Mutations in a nanobody designed against a Myxococcus Imm33 domain protein

The target was an immunity protein Imm33 domain-containing protein from Myxococcus, and the sequence used may represent only one domain of it.

Target sequence: MRVAVARDIREGVMPVNGLRHAVKQGGVGWFIWPGEGPLCQDTDYFVPVCIEHLDTWCPLALPFLGLPPGWRFLTDGPYVDMWFDQKIYDLPID

Starting nanobody (VHH) sequence: QVQLVESGGGLVQVGGSLRLSCVVSGSYSRVSRLGWYRQAPGKRREMVADILSSGRTSYAGSVKGRFTISRDNAKKTSYLQMNNVKPEDTGVYYCRLFSRGVYWGQGTQVTVSS

Modelled complex:
Amino acid sequence: MRVAVARDIREGVMPVNGLRHAVKQGGVGWFIWPGEGPLCQDTDYFVPVCIEHLDTWCPLALPFLGLPPGWRFLTDGPYVDMWFDQKIYDLPID
Amino acid sequence: QVQLVESGGGLVQVGGSLRLSCVVSGSYSRVSRLGWYRQAPGKRREMVADILSSGRTSYAGSVKGRFTISRDNAKKTSYLQMNNVKPEDTGVYYCRLFSRGVYWGQGTQVTVSS
Repeated sequence: MRVAVARDIREGVMPVNGLRHAVKQGGVGWFIWPGEGPLCQDTDYFVPVCIEHLDTWCPLALPFLGLPPGWRFLTDGPYVDMWFDQKIYDLPID
Repeated sequence: QVQLVESGGGLVQVGGSLRLSCVVSGSYSRVSRLGWYRQAPGKRREMVADILSSGRTSYAGSVKGRFTISRDNAKKTSYLQMNNVKPEDTGVYYCRLFSRGVYWGQGTQVTVSS
């Protein structure tokens, strides 16, 4: 089981963002990336990471992986927010 | 759209006081983090103070005891009370908001004169 993680996540840039798409066929739909910008649309920006290795790539994301499709999170450690985004839920991916 | 507008900057004499305000317009999450940052000429932008929606505050060591951050959630406003200002406090002061995204104001100039 794999999540899409930004190539530069290990540089430690804050905050950490996550969002989970509904998926049409397989996969978990998670995208995790650093910084202040929105989700990058270039798929080459992301690498697949096995969920059991996520603790070495981005431990801050671990508590949120149980959120269902459509959910998002934003955190830099002390700040934590999670919310449902209908637009993400309505746009499933492959 | 979320927008932040800072006000209250200007010229202040060493040892004086100044109060900055940041008004947030648009959506405002109940879980939020408001902060003040500053940038002196030739330096990187640095954190000055922040305040979580819970009321918990943090300060840069250089401003502890002199600056106080506060917030009024009903008015969607953050305040930075600057007391006993020093020449090194000169710079552009920016408001930052975490509210389901990261947002910055355009800044307000503070100039400390001797």

The site on the target combined strand residues Leu74 and Val80 to Trp83 with loop residues Pro15, Glu36, Asp76, Pro78 and Tyr79, setting acidic groups among hydrophobic ones. The nanobody initially approached it through CDR1, CDR3 and framework residue Trp104 (numbering is sequential, not an antibody scheme). All structures and binding outcomes here came from computation, not experiment. Each mutant was made from, and compared with, the best design up to that point, termed the working design.

1. Ser32Asn was predicted to leave binding essentially unchanged and was not kept. Both serine and asparagine at this CDR1 position only grazed target Tyr79, so exchanging one small polar group for another altered little.

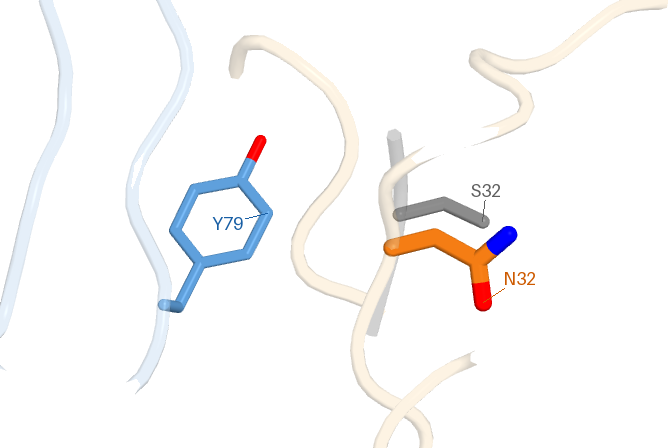
Ser32Asn beside target Tyr79, with the old side chain in gray, the new one in orange and target residues in blue. Dashes in these pictures mark polar contacts in a single prediction; some don't hold up in repeat predictions, and the text doesn't count them.

2. Ser99Asp, in CDR3, was predicted to diminish binding. The serine had scarcely met target Tyr79, whereas the aspartate placed a negative charge near target Asp81, and nanobody Ser29 lost its hydrogen bond to that residue. Repulsion between the carboxylates was the likely cause.

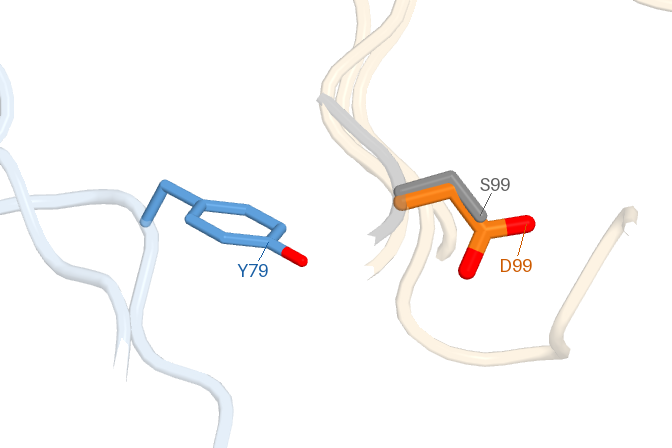
Ser99Asp with target Tyr79.

3. With Arg100Ile, predicted binding diminished sharply. This CDR3 arginine had formed a salt bridge with target Asp81 and lain against target Trp83, and the mutant could not be docked reliably. Isoleucine has neither the charge nor the reach of arginine, which probably explained the loss.

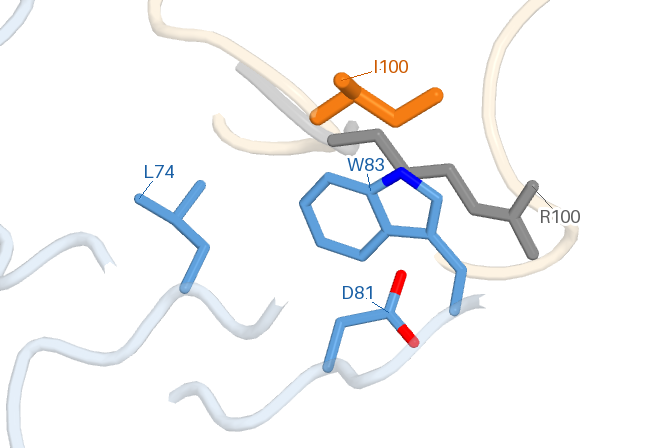
Arg100Ile laid onto the earlier design's pose, with target Leu74, Asp81 and Trp83.

4. The CDR3 combination Arg96Phe + Phe98Trp + Val102Ile was predicted to diminish binding. Previously, Arg96 had brushed target Glu36, Phe98 had rested on target Pro15, Asp76 and Tyr79, and Val102 on target Pro15 and Glu36. The mutant's placement was uncertain. Added bulk at 98 and 102 may have crowded the interface, but no single mutation could be blamed.

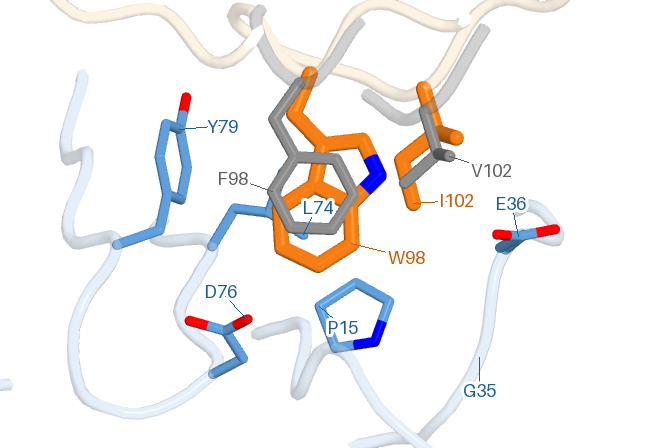
Phe98Trp and Val102Ile with target Pro15, Glu36, Asp76 and Tyr79.

5. Arg96Ala was predicted to diminish binding greatly, and no dependable complex emerged. The arginine's marginal contact with target Glu36 did not explain so large an effect. Truncation to alanine may have removed support for the nanobody's own CDR3 loop.

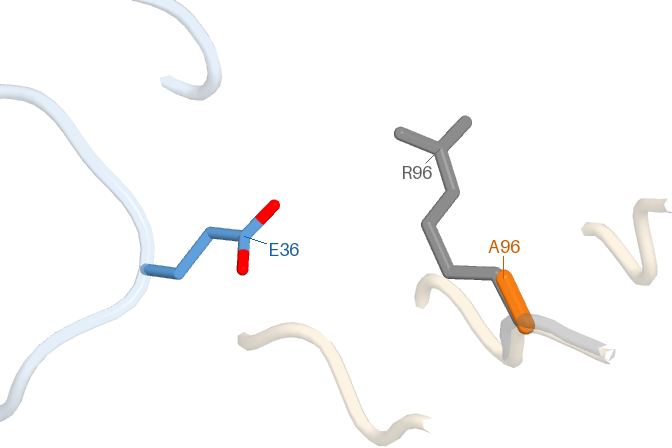
Arg96Ala laid onto the earlier design's pose, with target Glu36.

6. For Val102Phe, the prediction was severely diminished binding. The compact CDR3 valine had fitted against target Pro15 and Glu36, while the mutant found no convincing orientation. An aromatic ring was plausibly too large for that space.

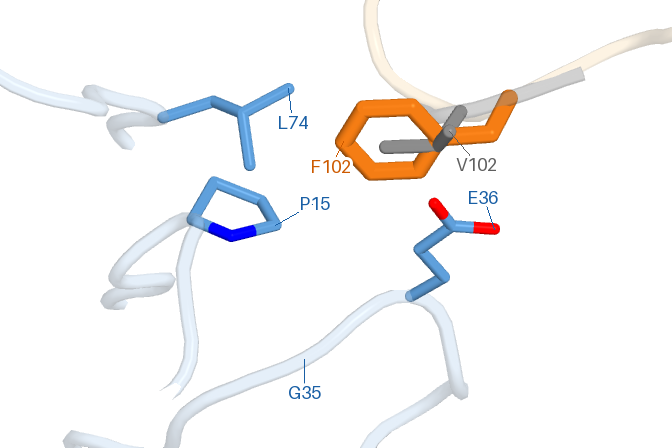
Val102Phe with target Pro15, Gly35, Glu36 and Leu74.

7. Phe98Thr was predicted to boost binding, and this mutant became the working design. The phenylalanine had spanned target Pro15, Asp76 and Tyr79, whereas threonine rested on Tyr79 alone. An improvement despite reduced contact suggested that the rigid ring had fitted awkwardly at this point in CDR3.

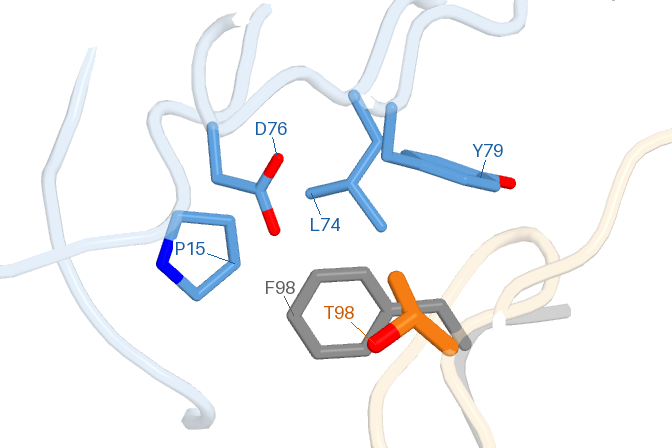
Phe98Thr with target Pro15, Leu74, Asp76 and Tyr79.

8. Arg33Lys, in CDR1, gave a predicted boost in binding and was carried forward alongside Thr98. Lysine preserved the salt bridge to target Asp76 but gave up the arginine's packing against target Pro78 and Tyr79. The contacts offered no clear reason for the gain, although the slimmer cation may have been easier to accommodate.

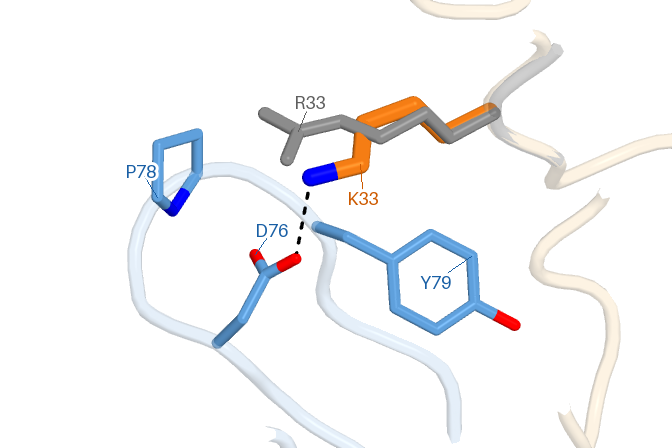
Arg33Lys with target Asp76, Pro78 and Tyr79.

9. Gly101Arg was predicted to diminish binding drastically. The CDR3 glycine had been at the edge of contact with target Leu74, and the mutant's position could not be established. Glycine permits backbone angles that other residues resist, so the loop as it then stood may have adapted poorly.

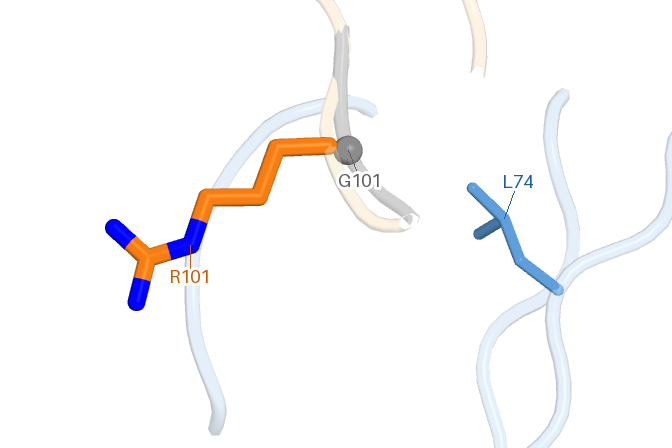
Gly101Arg laid onto the earlier design's pose, with target Leu74.

10. Under Ser32Leu + Lys33Tyr + Arg100Ile, predicted binding diminished steeply, and no reliable arrangement was found. Ser32 had only skimmed target Tyr79, but Lys33 had paired with target Asp76. Arg100 had engaged target Asp81 and Trp83 and made a backbone hydrogen bond with Tyr79. Removing both positive charges was a likely cause, although Arg100Ile alone had already been very damaging.

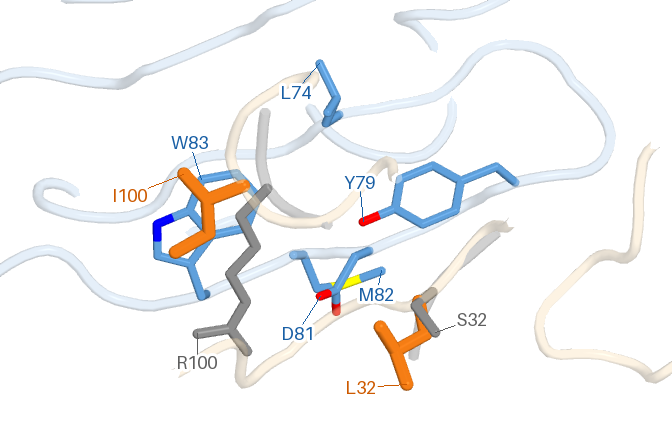
Arg100Ile and Ser32Leu laid onto the earlier design's pose, with target Tyr79, Asp81 and Trp83.

11. Ser58Asn made no appreciable difference to predicted binding and was set aside. Neither side chain at this CDR2 position touched the target consistently, as would be expected of a residue outside the interface.

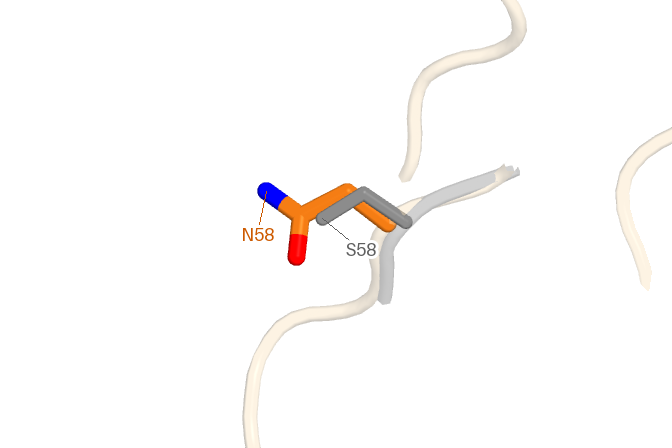
Ser58Asn, with no target residue near enough to be drawn.

12. Ser32Asn + Thr98Met + Gly101Arg was predicted to boost binding, and all three mutations entered the working design. The flexible methionine extended threonine's contact with target Tyr79 to target Pro15 and Asp76. Positions 32 and 101 remained peripheral, beside target Tyr79 and Leu74 respectively. Methionine made the visible change, but the gain could be credited only to the combination. Arg101, so damaging alone, was tolerated here for reasons the contacts did not reveal.

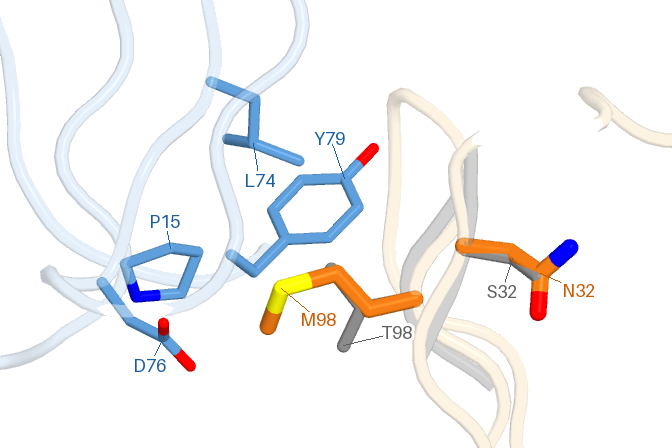
Thr98Met and Ser32Asn with target Pro15, Leu74, Asp76 and Tyr79.

13. Asn32Phe was predicted to diminish binding. Where asparagine had hardly reached target Tyr79, the ring settled against target Pro15, Asp76 and Tyr79, and the nanobody shifted. Its Arg30 gained packing and a backbone hydrogen bond with Tyr79, plus a hydrogen bond to the backbone of target Val80. However, its Ser29 and Val31 lost hold of target Asp81, and its Lys33 parted from Asp76. The new contacts apparently did not repay these losses.

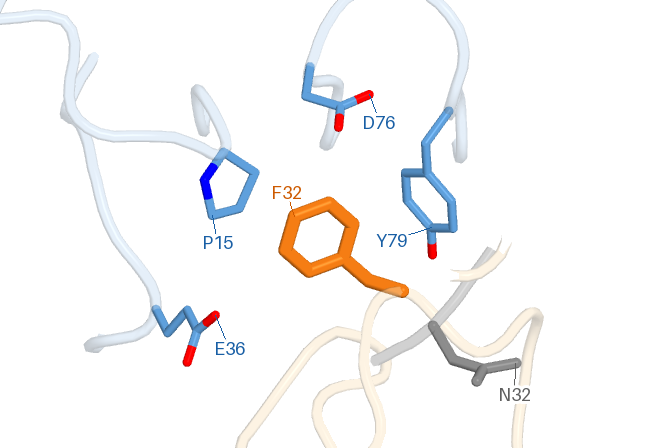
Asn32Phe with target Pro15, Glu36, Asp76 and Tyr79, the old binder being laid onto the new pose.

14. Met98Phe, a return to the starting residue, was predicted to diminish binding substantially. Both side chains lay against target Pro15, Asp76 and Tyr79, so the identity of the partners could not explain the difference. Together with mutant 7, the result pointed to a poor fit for the broad, inflexible ring.

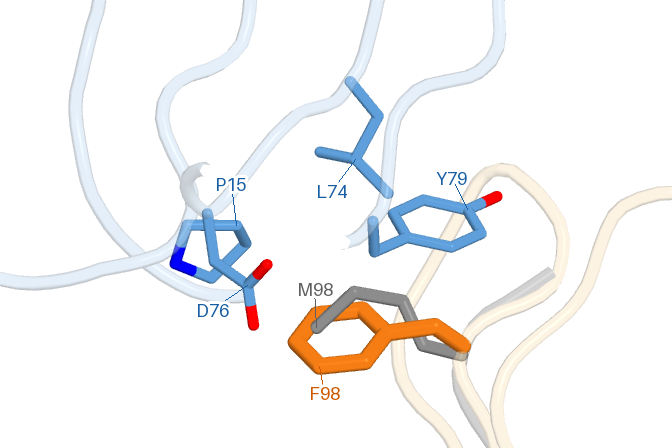
Met98Phe with target Pro15, Leu74, Asp76 and Tyr79.

15. After Met98Ile, predicted binding was about the same, and methionine was retained. Isoleucine kept the packing against target Tyr79 without reaching target Pro15 or Asp76. Those additional contacts therefore seemed dispensable, and a non-aromatic side chain on Tyr79 sufficient.

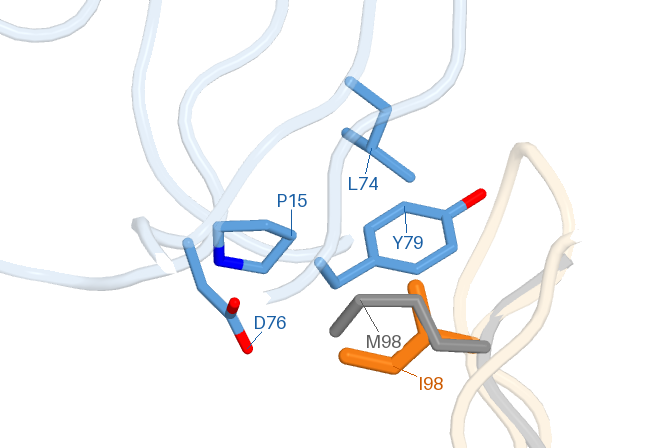
Met98Ile with target Pro15, Leu74, Asp76 and Tyr79.

16. Asn32Tyr led to diminished binding in the prediction. Like phenylalanine, tyrosine turned a glancing contact into packing on target Pro15, Asp76 and Tyr79, and it also hydrogen bonded to Asp76. The nanobody again moved, gaining the same Arg30 contacts while losing those of Ser29 and Val31 with target Asp81 and the Lys33 salt bridge. An aromatic ring here appeared to displace CDR1 from more valuable interactions.

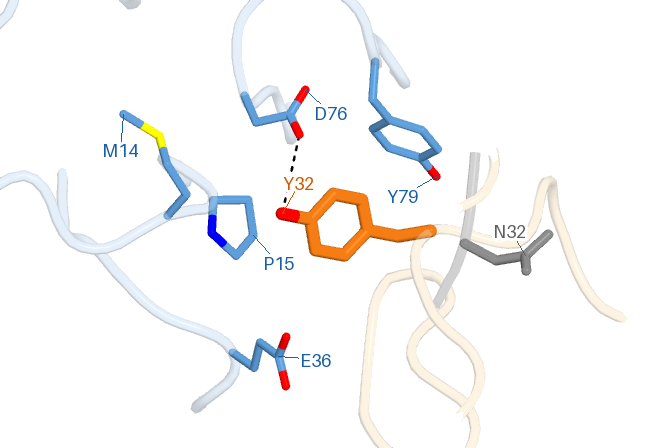
Asn32Tyr with target Pro15, Glu36, Asp76 and Tyr79, the old binder being laid onto the new pose.

17. Val31Ala was predicted to diminish binding heavily. This CDR1 valine had leaned on target Asp81, but alanine merely brushed target Tyr79. Elsewhere in the nanobody, Ser29 lost its hydrogen bond to Asp81, Leu52 its packing on target Pro78, and Arg100 its backbone hydrogen bond to Tyr79. A new backbone hydrogen bond from Met98 to Tyr79 and packing of Trp104 on target Glu36 did not compensate. The branched valine probably helped to seat the surrounding loops.

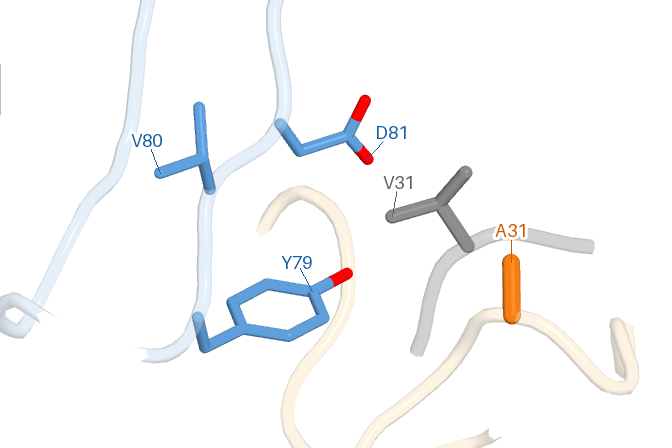
Val31Ala with target Tyr79, Val80 and Asp81.

18. Arg96His was predicted to have little effect on binding and was not adopted. By this stage the arginine formed a salt bridge with target Glu36, whereas histidine made no lasting target contact. The bridge thus seemed expendable. The contrast with Arg96Ala could reflect a need for side-chain bulk, though the two were tested in different backgrounds.

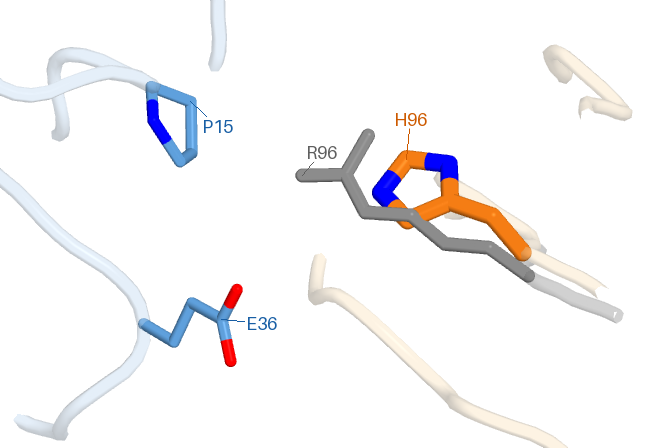
Arg96His with target Pro15 and Glu36.

19. Ser29Asn + Lys33Tyr + Ser99Asn was predicted to diminish binding profoundly, leaving no trustworthy model of the complex. Ser29 had hydrogen bonded to target Asp81, Lys33 had paired with target Asp76 while resting on target Tyr79, and Ser99 had been only just in touch with Tyr79. Loss of the lysine's charge was a plausible contributor, as in mutant 10, but Lys33Tyr was never tested alone.

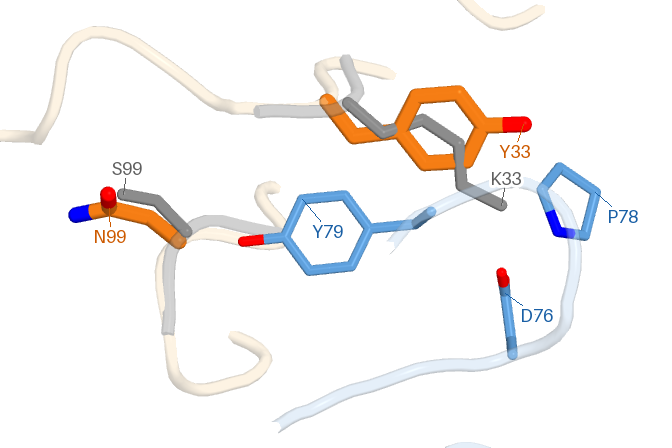
Lys33Tyr and Ser99Asn with target Asp76, Pro78 and Tyr79.

The best design overall was mutant 12, which differed from the start by Ser32Asn + Arg33Lys + Phe98Met + Gly101Arg. Its interface was modelled with confidence, and it was predicted to bind far better than the starting nanobody.

Final sequence: QVQLVESGGGLVQVGGSLRLSCVVSGSYSRVNKLGWYRQAPGKRREMVADILSSGRTSYAGSVKGRFTISRDNAKKTSYLQMNNVKPEDTGVYYCRLMSRRVYWGQGTQVTVSS

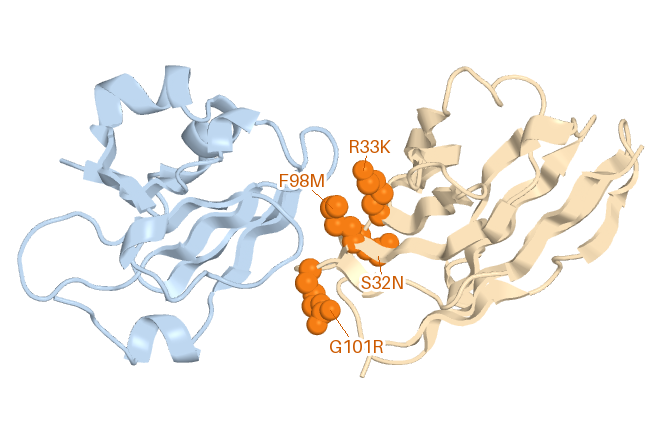
The final complex, with the target in pale blue, the nanobody in pale orange and the side chains that differ from the start as orange spheres.

Overall, the predictions favored a binder that met the target's acidic residues with positive charges while packing around target Tyr79. Nanobody Arg100 served target Asp81 and Trp83, and at position 33 lysine was preferred to arginine opposite target Asp76. Ser29 supplied a hydrogen bond to Asp81, with the branched Val31 packed alongside. Position 98 was best filled by a non-aromatic side chain resting on Tyr79, with methionine and isoleucine comparable. The compact Val102 suited target Pro15 and Glu36, while Leu52 on target Pro78 and Tyr79 and the Trp104 hydrogen bond to Glu36 completed the interface, although neither of those two residues was mutated.

The predictions argued against aromatic rings at nanobody positions 32, 98 and 102, an acidic residue at 99 near target Asp81, truncation to alanine at 31 or 96, and loss of Arg100. They favored keeping position 32 small and polar, and accepted arginine at 101 only in the company of other changes. Preserving the interactions with target Asp76 and Asp81 appeared to matter more than enlarging the contact surface.